# Designing a minibinder against Urinicoccus flavodoxin

Target flavodoxin sequence: MKEILLAYFSRSGVTKKLSEDLAKVLDAEIYQVRPLKAYPLEEDECIQVAEREKAEEARPGLAGPLPEVRGLKKLVLGLPNWNDTCPRCLLSFLEALDLSGVEVYPFVTSEGSGPDGVNEDLQEQVKRTAKLHKAANGDQMSVEDLAAWVRGGKLD

Starting binder sequence: GRMTPQEIGYAMRIRLRARLEELYASGDDSPETLQRALDETEAEMRRAYRENGIDDEAELERDLRHLRRAFERRVAAGPKRLPSFSA

Modelled complex:
């Protein structure tokens, strides 16, 4: 069993590519979070769905089996920043897992705006029994910098 | 290595955002000035496609449409900070 799981959600592939590269460097098991109903590919339509989900505090259904997390030490979590919030399907994913004693390392793609708002959403989901690290800016850190951070380094 | 269309498009959206934020911060945000920032970023996107050996015109036009959309959404917010909606 690997000590590190990298789970990611990506709509168009930017977060996916970074997640795949990082998982290789960390020798992490990788898992793609998939909502049961796909978000629209067209950006304006996707924004409307995301805003509705946020207003409704939705937990969209997920496709496929959840990963095994028993004995897991670190969860690396890749996500796009959606208007200062987590995508709701990622919250569904976290809600479904027992992350007690797990260190959670979120990294965020944001088209340059940064990870604002993400930790607040994540903190509500992972409960106080997990250790949630401050979200890293995936637009400004190399794969090597992100890997060093997961291994015990500091964010700037 | 060579950049893909996705990497180019993402980089150009970051660059456009940075330009627009600077213009709003300085108050140099007339419609004409904002439009010039978009035009410059579009030119850079075309150049990046050429420099990376990408001659897929349909993909370029798709990236340009996404860039223009990002511009429109950002300008509609005016001087306020607008959070991103990332892919």
């Amino acid at each position: 069993m690997k000590e590190i799981l990298l789970a990611y959600f990506s709509r168009s592939g930017v977060t996916k590519k970074l997640s795949e590269d990082l998982a290789k460097v960390l020798d992490a098991e990788i898992y793609q979070v998939r909502p049961l109903k796909a978000y629209p590919l067209e950006e304006d339509e996707c924004i409307q769905v995301a805003e509705r989900e946020k207003a409704e505090e939705a937990r969209p259904g997920l496709a496929g089996p959840l990963p095994e997390v028993r004995g897991l030490k670190k969860l690396v979590l890749g996500l796009p920043n959606w208007n200062d919030t987590c995508p709701r399907c990622l919250l569904s994913f976290l809600e479904a897992l027992d992350l007690s004693g797990v260190e959670v390392y979120p990294f965020v793609t944001s088209e340059g705006s940064g990870p604002d708002g993400v930790n607040e959403d994540l903190q509500e989901q992972v409960k106080r029994t997990a250790k949630l690290h401050k979200a890293a800016n995936g637009d400004q850190m190399s794969v090597e910098d992100l890997a060093a951070w997961v291994r015990g380094g500091k964010l700037d | 290595g060579r950049m893909t269309p996705q990497e180019i498009g993402y980089a150009m959206r970051i660059r456009l955002r940075a330009r627009l934020e600077e213009l709003y911060a300085s108050g140099d945000d007339s419609p004409e000035t904002l439009q010039r920032a978009l035009d410059e970023t579009e030119a850079e996107m075309r150049r990046a496609y050429r420099e990376n050996g990408i001659d897929d015109e349909a993909e370029l036009e798709r990236d340009l449409r996404h860039l223009r959309r990002a511009f429109e959404r950002r300008v509609a917010a005016g001087p306020k900070r607008l959070p991103s909606f990332s892919a």

The site spans the target's loop from Ser10 to Gly13, its loops around Trp82 and Glu111, and a helix bearing Ile47. Much of it is acidic, including Glu43, Asp44, Asp84, Glu111, Asp116 and Asp139. The 87-residue binder meets it with helices 1 and 3 and a C-terminal tail.

All structures and outcomes here are computed predictions, untested in the laboratory. Each candidate carries mutations in the binder and is compared with the reference, the best design so far, from which it is made.

## R81Q

Q: What happens when Arg81 in the binder's tail becomes glutamine?

A: With R81Q the modelled interface deteriorates, and the starting design remains the reference. Arg81 forms salt bridges with target Asp84 and Asp116, whereas the candidate cannot be placed reliably on the target. The positive charge probably helps hold the tail against this acidic patch.

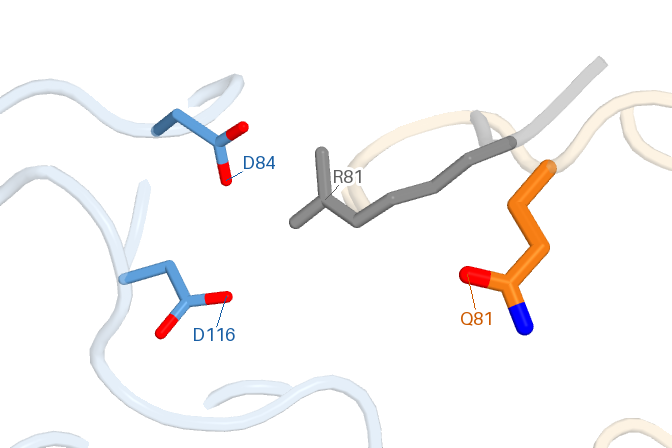
R81Q, with the old side chain in gray, the new one in orange, and target Asp84 and Asp116 in blue. Each close-up shows one of several predicted models, with close polar atoms joined by dashes; a bond that most other predictions lack is treated as absent in the text.

## H66N

Q: How does asparagine fare in place of His66 on binder helix 3?

A: H66N improves the modelled interface and is carried forward. His66 has no consistent contact with the target, and Asn66 only grazes target Glu43. Elsewhere, binder Ser86 gains contact with target Glu111, while binder Gln6 loses its hydrogen bond to target Ser12. These small shifts do not explain the gain.

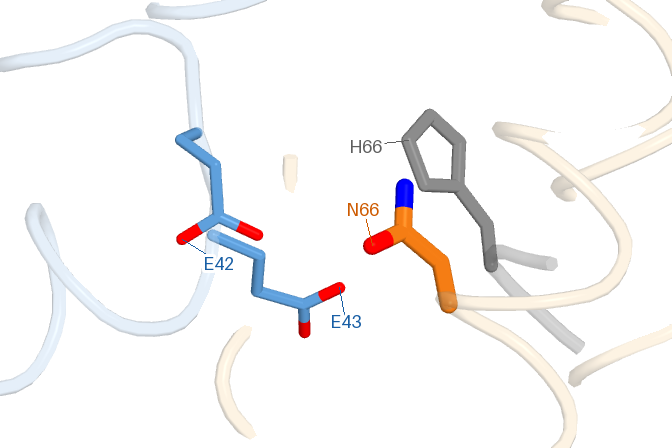
H66N beside target Glu42 and Glu43.

## R13K, P83Q, S84K and S86P

Q: What follows from changing helix 1 and the tail together?

A: The modelled interface deteriorates sharply under R13K, P83Q, S84K and S86P, so none is kept. In the reference, binder Arg13 pairs with target Glu43 and Glu111, and binder Pro83 rests on target Asn83 and Asp84. Binder Ser84 and Ser86 bond backbone to backbone with target Asn83 and Asn81, respectively. The candidate has no dependable placement. Proline lacks an amide hydrogen and could disrupt the backbone pairing, but no single mutation can be blamed.

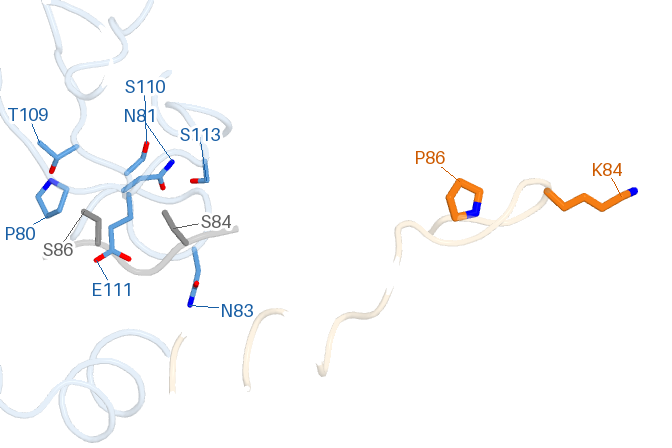
S86P and S84K laid onto the reference pose, near target Asn81, Asn83, Thr109 and Ser113.

## A87D

Q: What does aspartate do at the binder's C-terminus?

A: A87D improves the modelled interface and joins H66N in the reference. Ala87 bonds through its backbone to target Arg11 and Ser12 and touches Val14. Asp87 retains these contacts and adds hydrogen bonds to the side chains of target Ser10, Ser12 and Thr15, and to the target backbone from Ser12 through Thr15. A loop lined with backbone amides and hydroxyls is well suited to cradle an anion, which likely explains the gain.

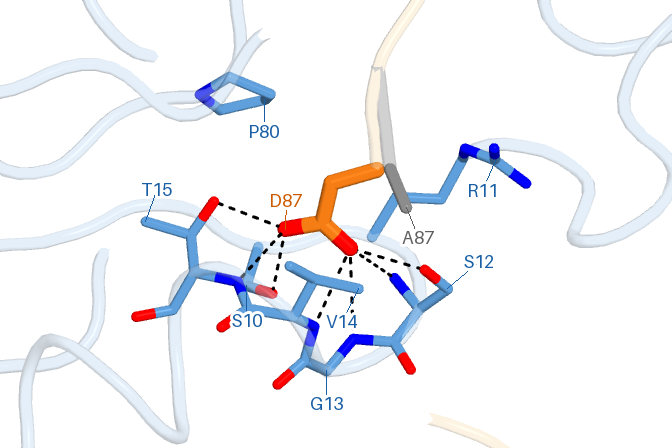
A87D with target residues Ser10 through Thr15 and Pro80.

## R13K

Q: How does lysine compare with Arg13 on binder helix 1?

A: On its own, R13K makes the modelled interface deteriorate, and arginine stays. Lys13 still forms salt bridges with target Glu43 and Glu111, so charge alone seems insufficient. Arginine's longer reach and broad guanidinium group may fit these acids better. Binder Asp87 also loses its backbone-to-backbone bond with target Ser12.

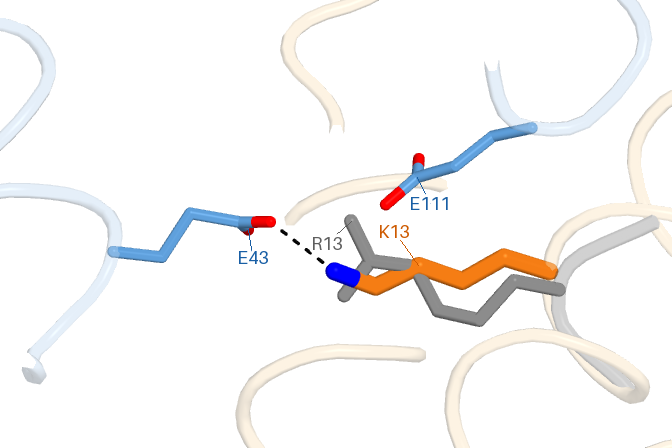
R13K with target Glu43 and Glu111.

## S84D

Q: What if binder Ser84 becomes aspartate?

A: The modelled interface deteriorates with S84D, leaving the reference unchanged. Ser84 hydrogen-bonds to target Asn83, Ser110 and Ser113. The aspartate bonds more extensively, reaching the target backbone from Glu111 to Ser113, but binder Tyr10 and Ile14 stop packing against target Asp139. That loss, or the cost of another negative charge near target Glu111, may outweigh the new bonds in this design.

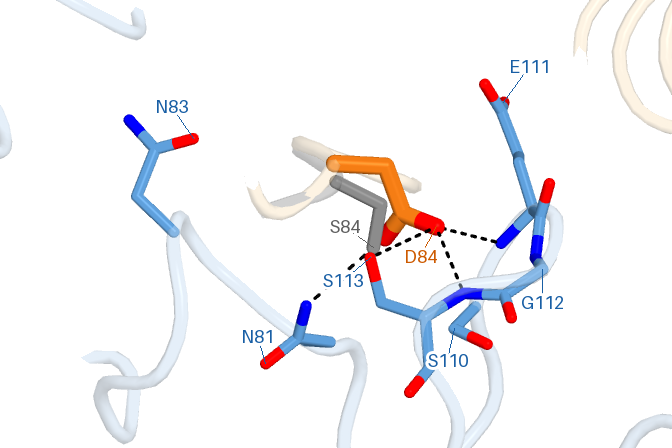
S84D among target Asn81, Asn83 and Ser110 through Ser113.

## R62E, P83A, F85Q and D87H

Q: How does a charge reversal on helix 3 combine with an altered tail?

A: Together, R62E, P83A, F85Q and D87H bring a large deterioration of the modelled interface and are discarded. No reliable arrangement of the complex emerges. Binder Arg62 has no regular target partner to lose, but the other mutations remove Pro83's ring, Phe85's aromatic contact with target Ile47 and Trp82, and the carboxylate of binder Asp87. The tail changes are the likelier cause, though their effects cannot be separated.

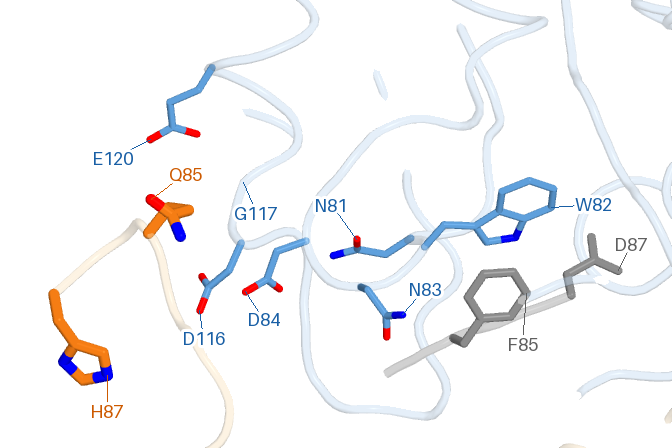
D87H and F85Q laid onto the reference pose, with target Trp82, Asn83, Asp84 and Asp116.

## F85Y

Q: What does adding a hydroxyl to binder Phe85 do?

A: F85Y leaves the modelled interface about level, and the reference keeps phenylalanine. Phe85 nestles among target Cys46, Ile47, Ala50, Trp82 and Asn83. Tyr85 preserves most of this, giving up Cys46 and hydrogen-bonding to target Glu51. The shared aromatic ring appears to be what matters.

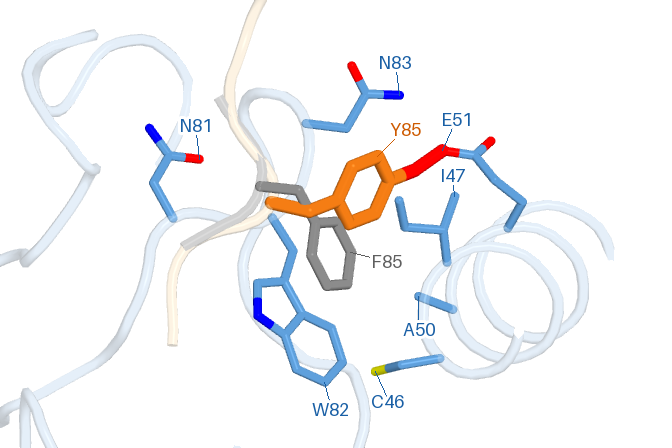
F85Y among target Cys46, Ile47, Ala50, Glu51 and Trp82.

## Y10R

Q: What happens when arginine replaces Tyr10 on binder helix 1?

A: Y10R causes the modelled interface to deteriorate greatly and is dropped. Tyr10 lies against target Val14, Glu111 and Asp139, hydrogen-bonding to Asp139 and the backbone of Ser110 and Glu111. Arg10 trades those bonds for salt bridges with Glu111 and Asp139, while binder Arg13 loses its bridge to target Glu43. Complementary charge apparently cannot replace the ring's fit, and the neighbouring arginines may compete.

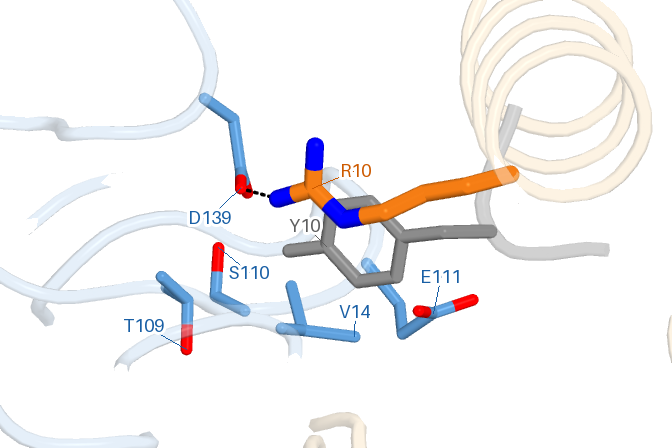
Y10R near target Val14, Ser110, Glu111 and Asp139.

## E7I, Y10H, D28A and S84D

Q: How does S84D fare alongside mutations in helix 1 and a binder loop?

A: With E7I, Y10H, D28A and S84D, the modelled interface improves, and all four enter the reference. Binder Ile7 rests against target Lys17, which Glu7 only brushes. His10 keeps tyrosine's contact with target Val14 and its hydrogen bonds to Ser110 and Asp139, but lets go of Glu111. Binder Asp84 again bonds to the target backbone from Glu111 to Ser113, while binder position 28 makes no lasting contact before or after.

Since S84D alone is unfavourable, its effect may depend on its neighbours, or the other mutations may outweigh its cost. The gain belongs to the set.

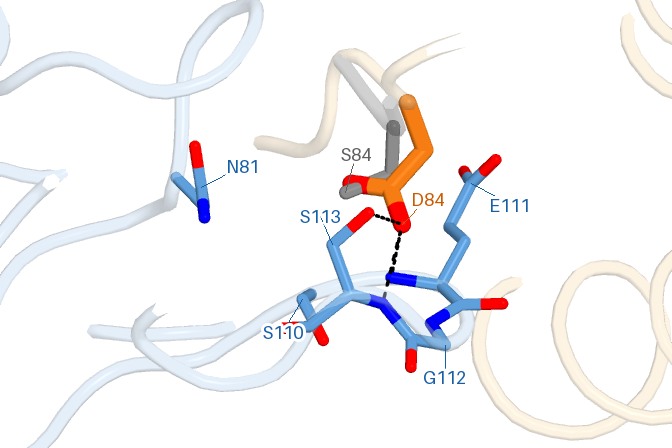
S84D with target Asn81 and Ser110 through Ser113.

## S86G

Q: What is the effect of glycine in place of binder Ser86?

A: The modelled interface deteriorates under S86G, so serine is retained. Ser86 hydrogen-bonds to target Asn81, Trp82 and Thr109 and sits against Ser110 and Glu111. Gly86 exchanges all this for a backbone bond to target Arg11. Losing the hydroxyl and adding flexibility probably loosens the tail.

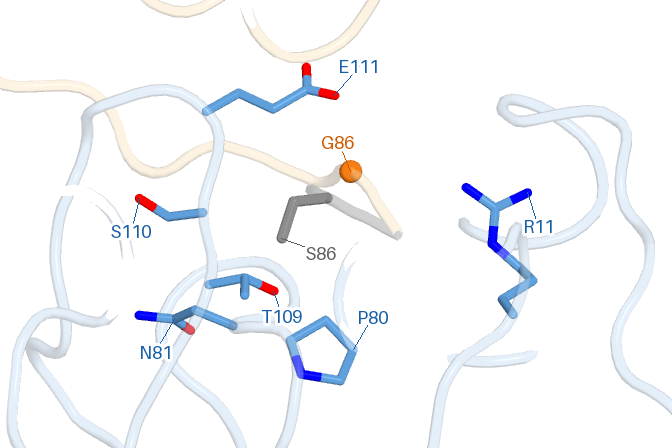
S86G near target Arg11, Asn81, Thr109 and Ser110.

## R13K with His10 present

Q: How does lysine at binder position 13 behave in the altered helix 1?

A: R13K again makes the modelled interface deteriorate and is set aside. The salt bridges to target Glu43 and Glu111 persist, although binder Arg17 shifts from target Glu111 toward Gly112 and Ser113, and binder Arg73 leaves target Ile47. The repeat supports a preference for arginine's shape, which the direct contacts alone do not reveal.

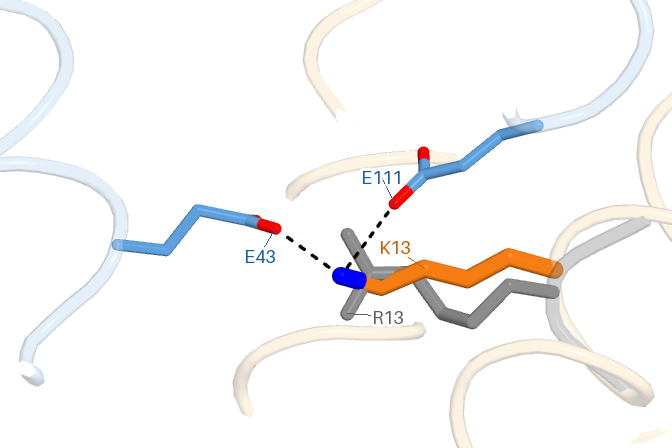
R13K beside target Glu43 and Glu111.

## Q6P

Q: What does proline do near the start of binder helix 1?

A: With Q6P the modelled interface is essentially unchanged, and the reference stands. Gln6 only skims target Ser12 and Val14, while Pro6 settles against Ser12. Proline is often tolerated in a helix's first turn, and here there seems to be little contact to lose.

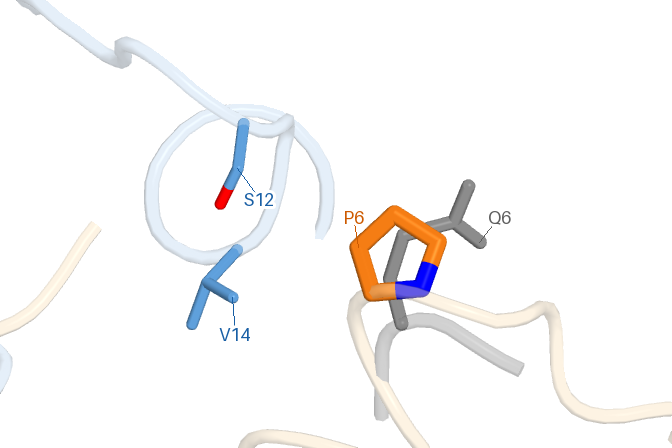
Q6P beside target Ser12 and Val14.

## R73Y

Q: What if Arg73 on binder helix 3 becomes tyrosine?

A: A steep deterioration of the modelled interface follows R73Y, which is not kept. Arg73 forms salt bridges with target Glu43 and Asp44 and leans on Ile47, whereas Tyr73 finds no stable partner. This acidic patch appears to need a long, positively charged side chain.

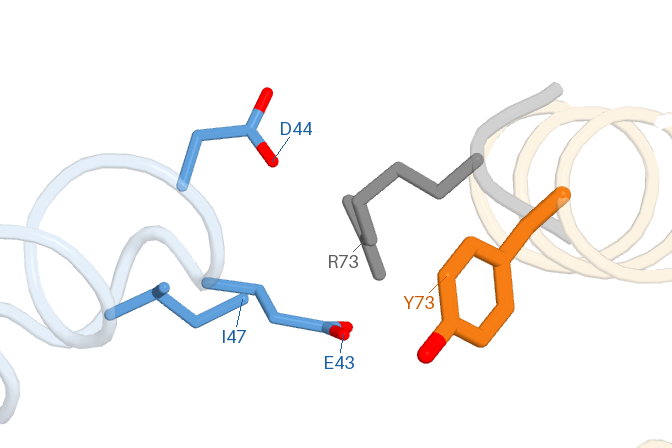
R73Y with target Glu43, Asp44 and Ile47.

## R13P, I14S, R69T and R73Y

Q: What comes of mutating helices 1 and 3 at once?

A: The modelled interface deteriorates severely with R13P, I14S, R69T and R73Y, and the reference holds. The candidate, whose position on the target is uncertain, lacks the arginines that pair with target Glu43, Asp44 and Glu111, and the isoleucine that touches target Glu111 and Asp139. Proline may also distort helix 1. R73Y is very damaging alone, so the share of the others is unknown.

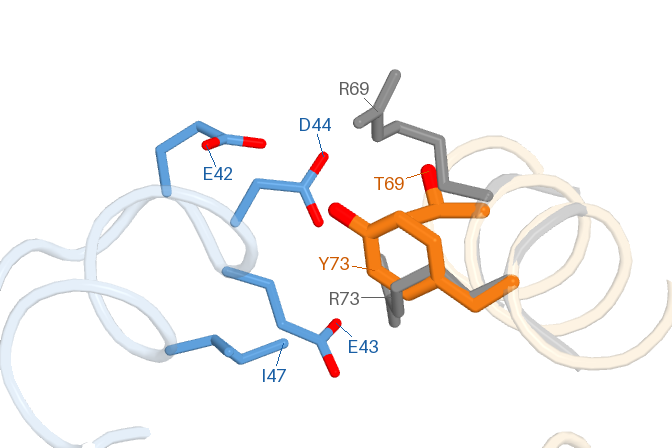
R73Y and R69T laid onto the reference pose, near target Glu42, Glu43, Asp44 and Ile47.

## F85S

Q: How does serine compare with binder Phe85?

A: F85S makes the modelled interface deteriorate sharply, so phenylalanine stays. Ser85 touches target Ile47 and hydrogen-bonds to Asn83, but no longer packs against Cys46, Ala50 or Trp82. Next door, binder Ser86 loses backbone pairing with target Asn81 and its bond to Thr109. The ring probably both fills the hydrophobic pocket and aligns the tail.

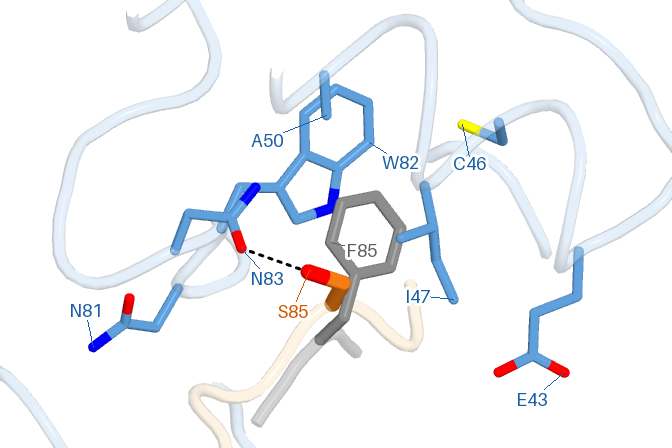
F85S among target Cys46, Ile47, Ala50, Trp82 and Asn83.

## The resulting design

The best design carries E7I, Y10H, D28A, H66N, S84D and A87D. Its modelled interface is greatly improved over the start and is predicted with confidence.

Final binder sequence: GRMTPQIIGHAMRIRLRARLEELYASGADSPETLQRALDETEAEMRRAYRENGIDDEAELERDLRNLRRAFERRVAAGPKRLPDFSD

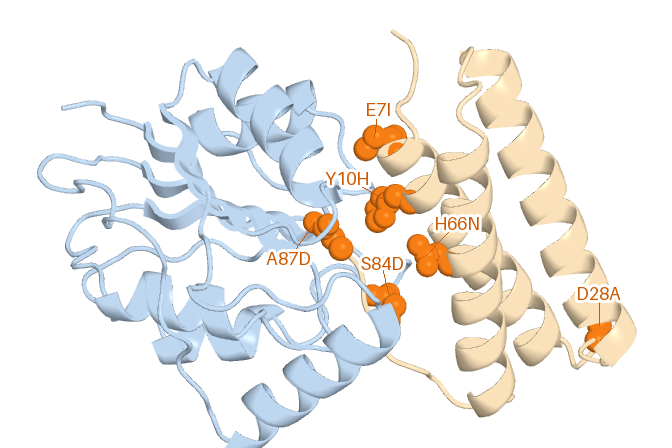
The whole final complex, with the target pale blue, the binder pale orange, and side chains that differ from the start as orange spheres.

## What this target wants from a binder

The predictions favor a tail fitted closely to the target's loops. Binder position 87 does best with aspartate, which accepts hydrogen bonds from the target's Ser10 to Thr15 segment. Position 85 calls for an aromatic ring, phenylalanine or tyrosine, against target Ile47 and Trp82, and position 86 prefers serine to glycine. Aspartate at binder position 84 is supported only in company with E7I, Y10H and D28A.

Around the tail, the predictions favor arginine at binder positions 13, 73 and 81, facing the target's acids. Binder Arg69 plays a similar role but is never changed alone. Position 10 suits a ring that can hydrogen-bond, such as tyrosine or histidine, and asparagine is preferred at 66 for no evident reason.

The changes to avoid are shrinking binder position 85, removing the charge at 73 or 81, and putting lysine at 13 or arginine at 10. Even on this acidic surface, an added salt bridge or hydrogen bond is not expected to strengthen binding if it disturbs the fit nearby.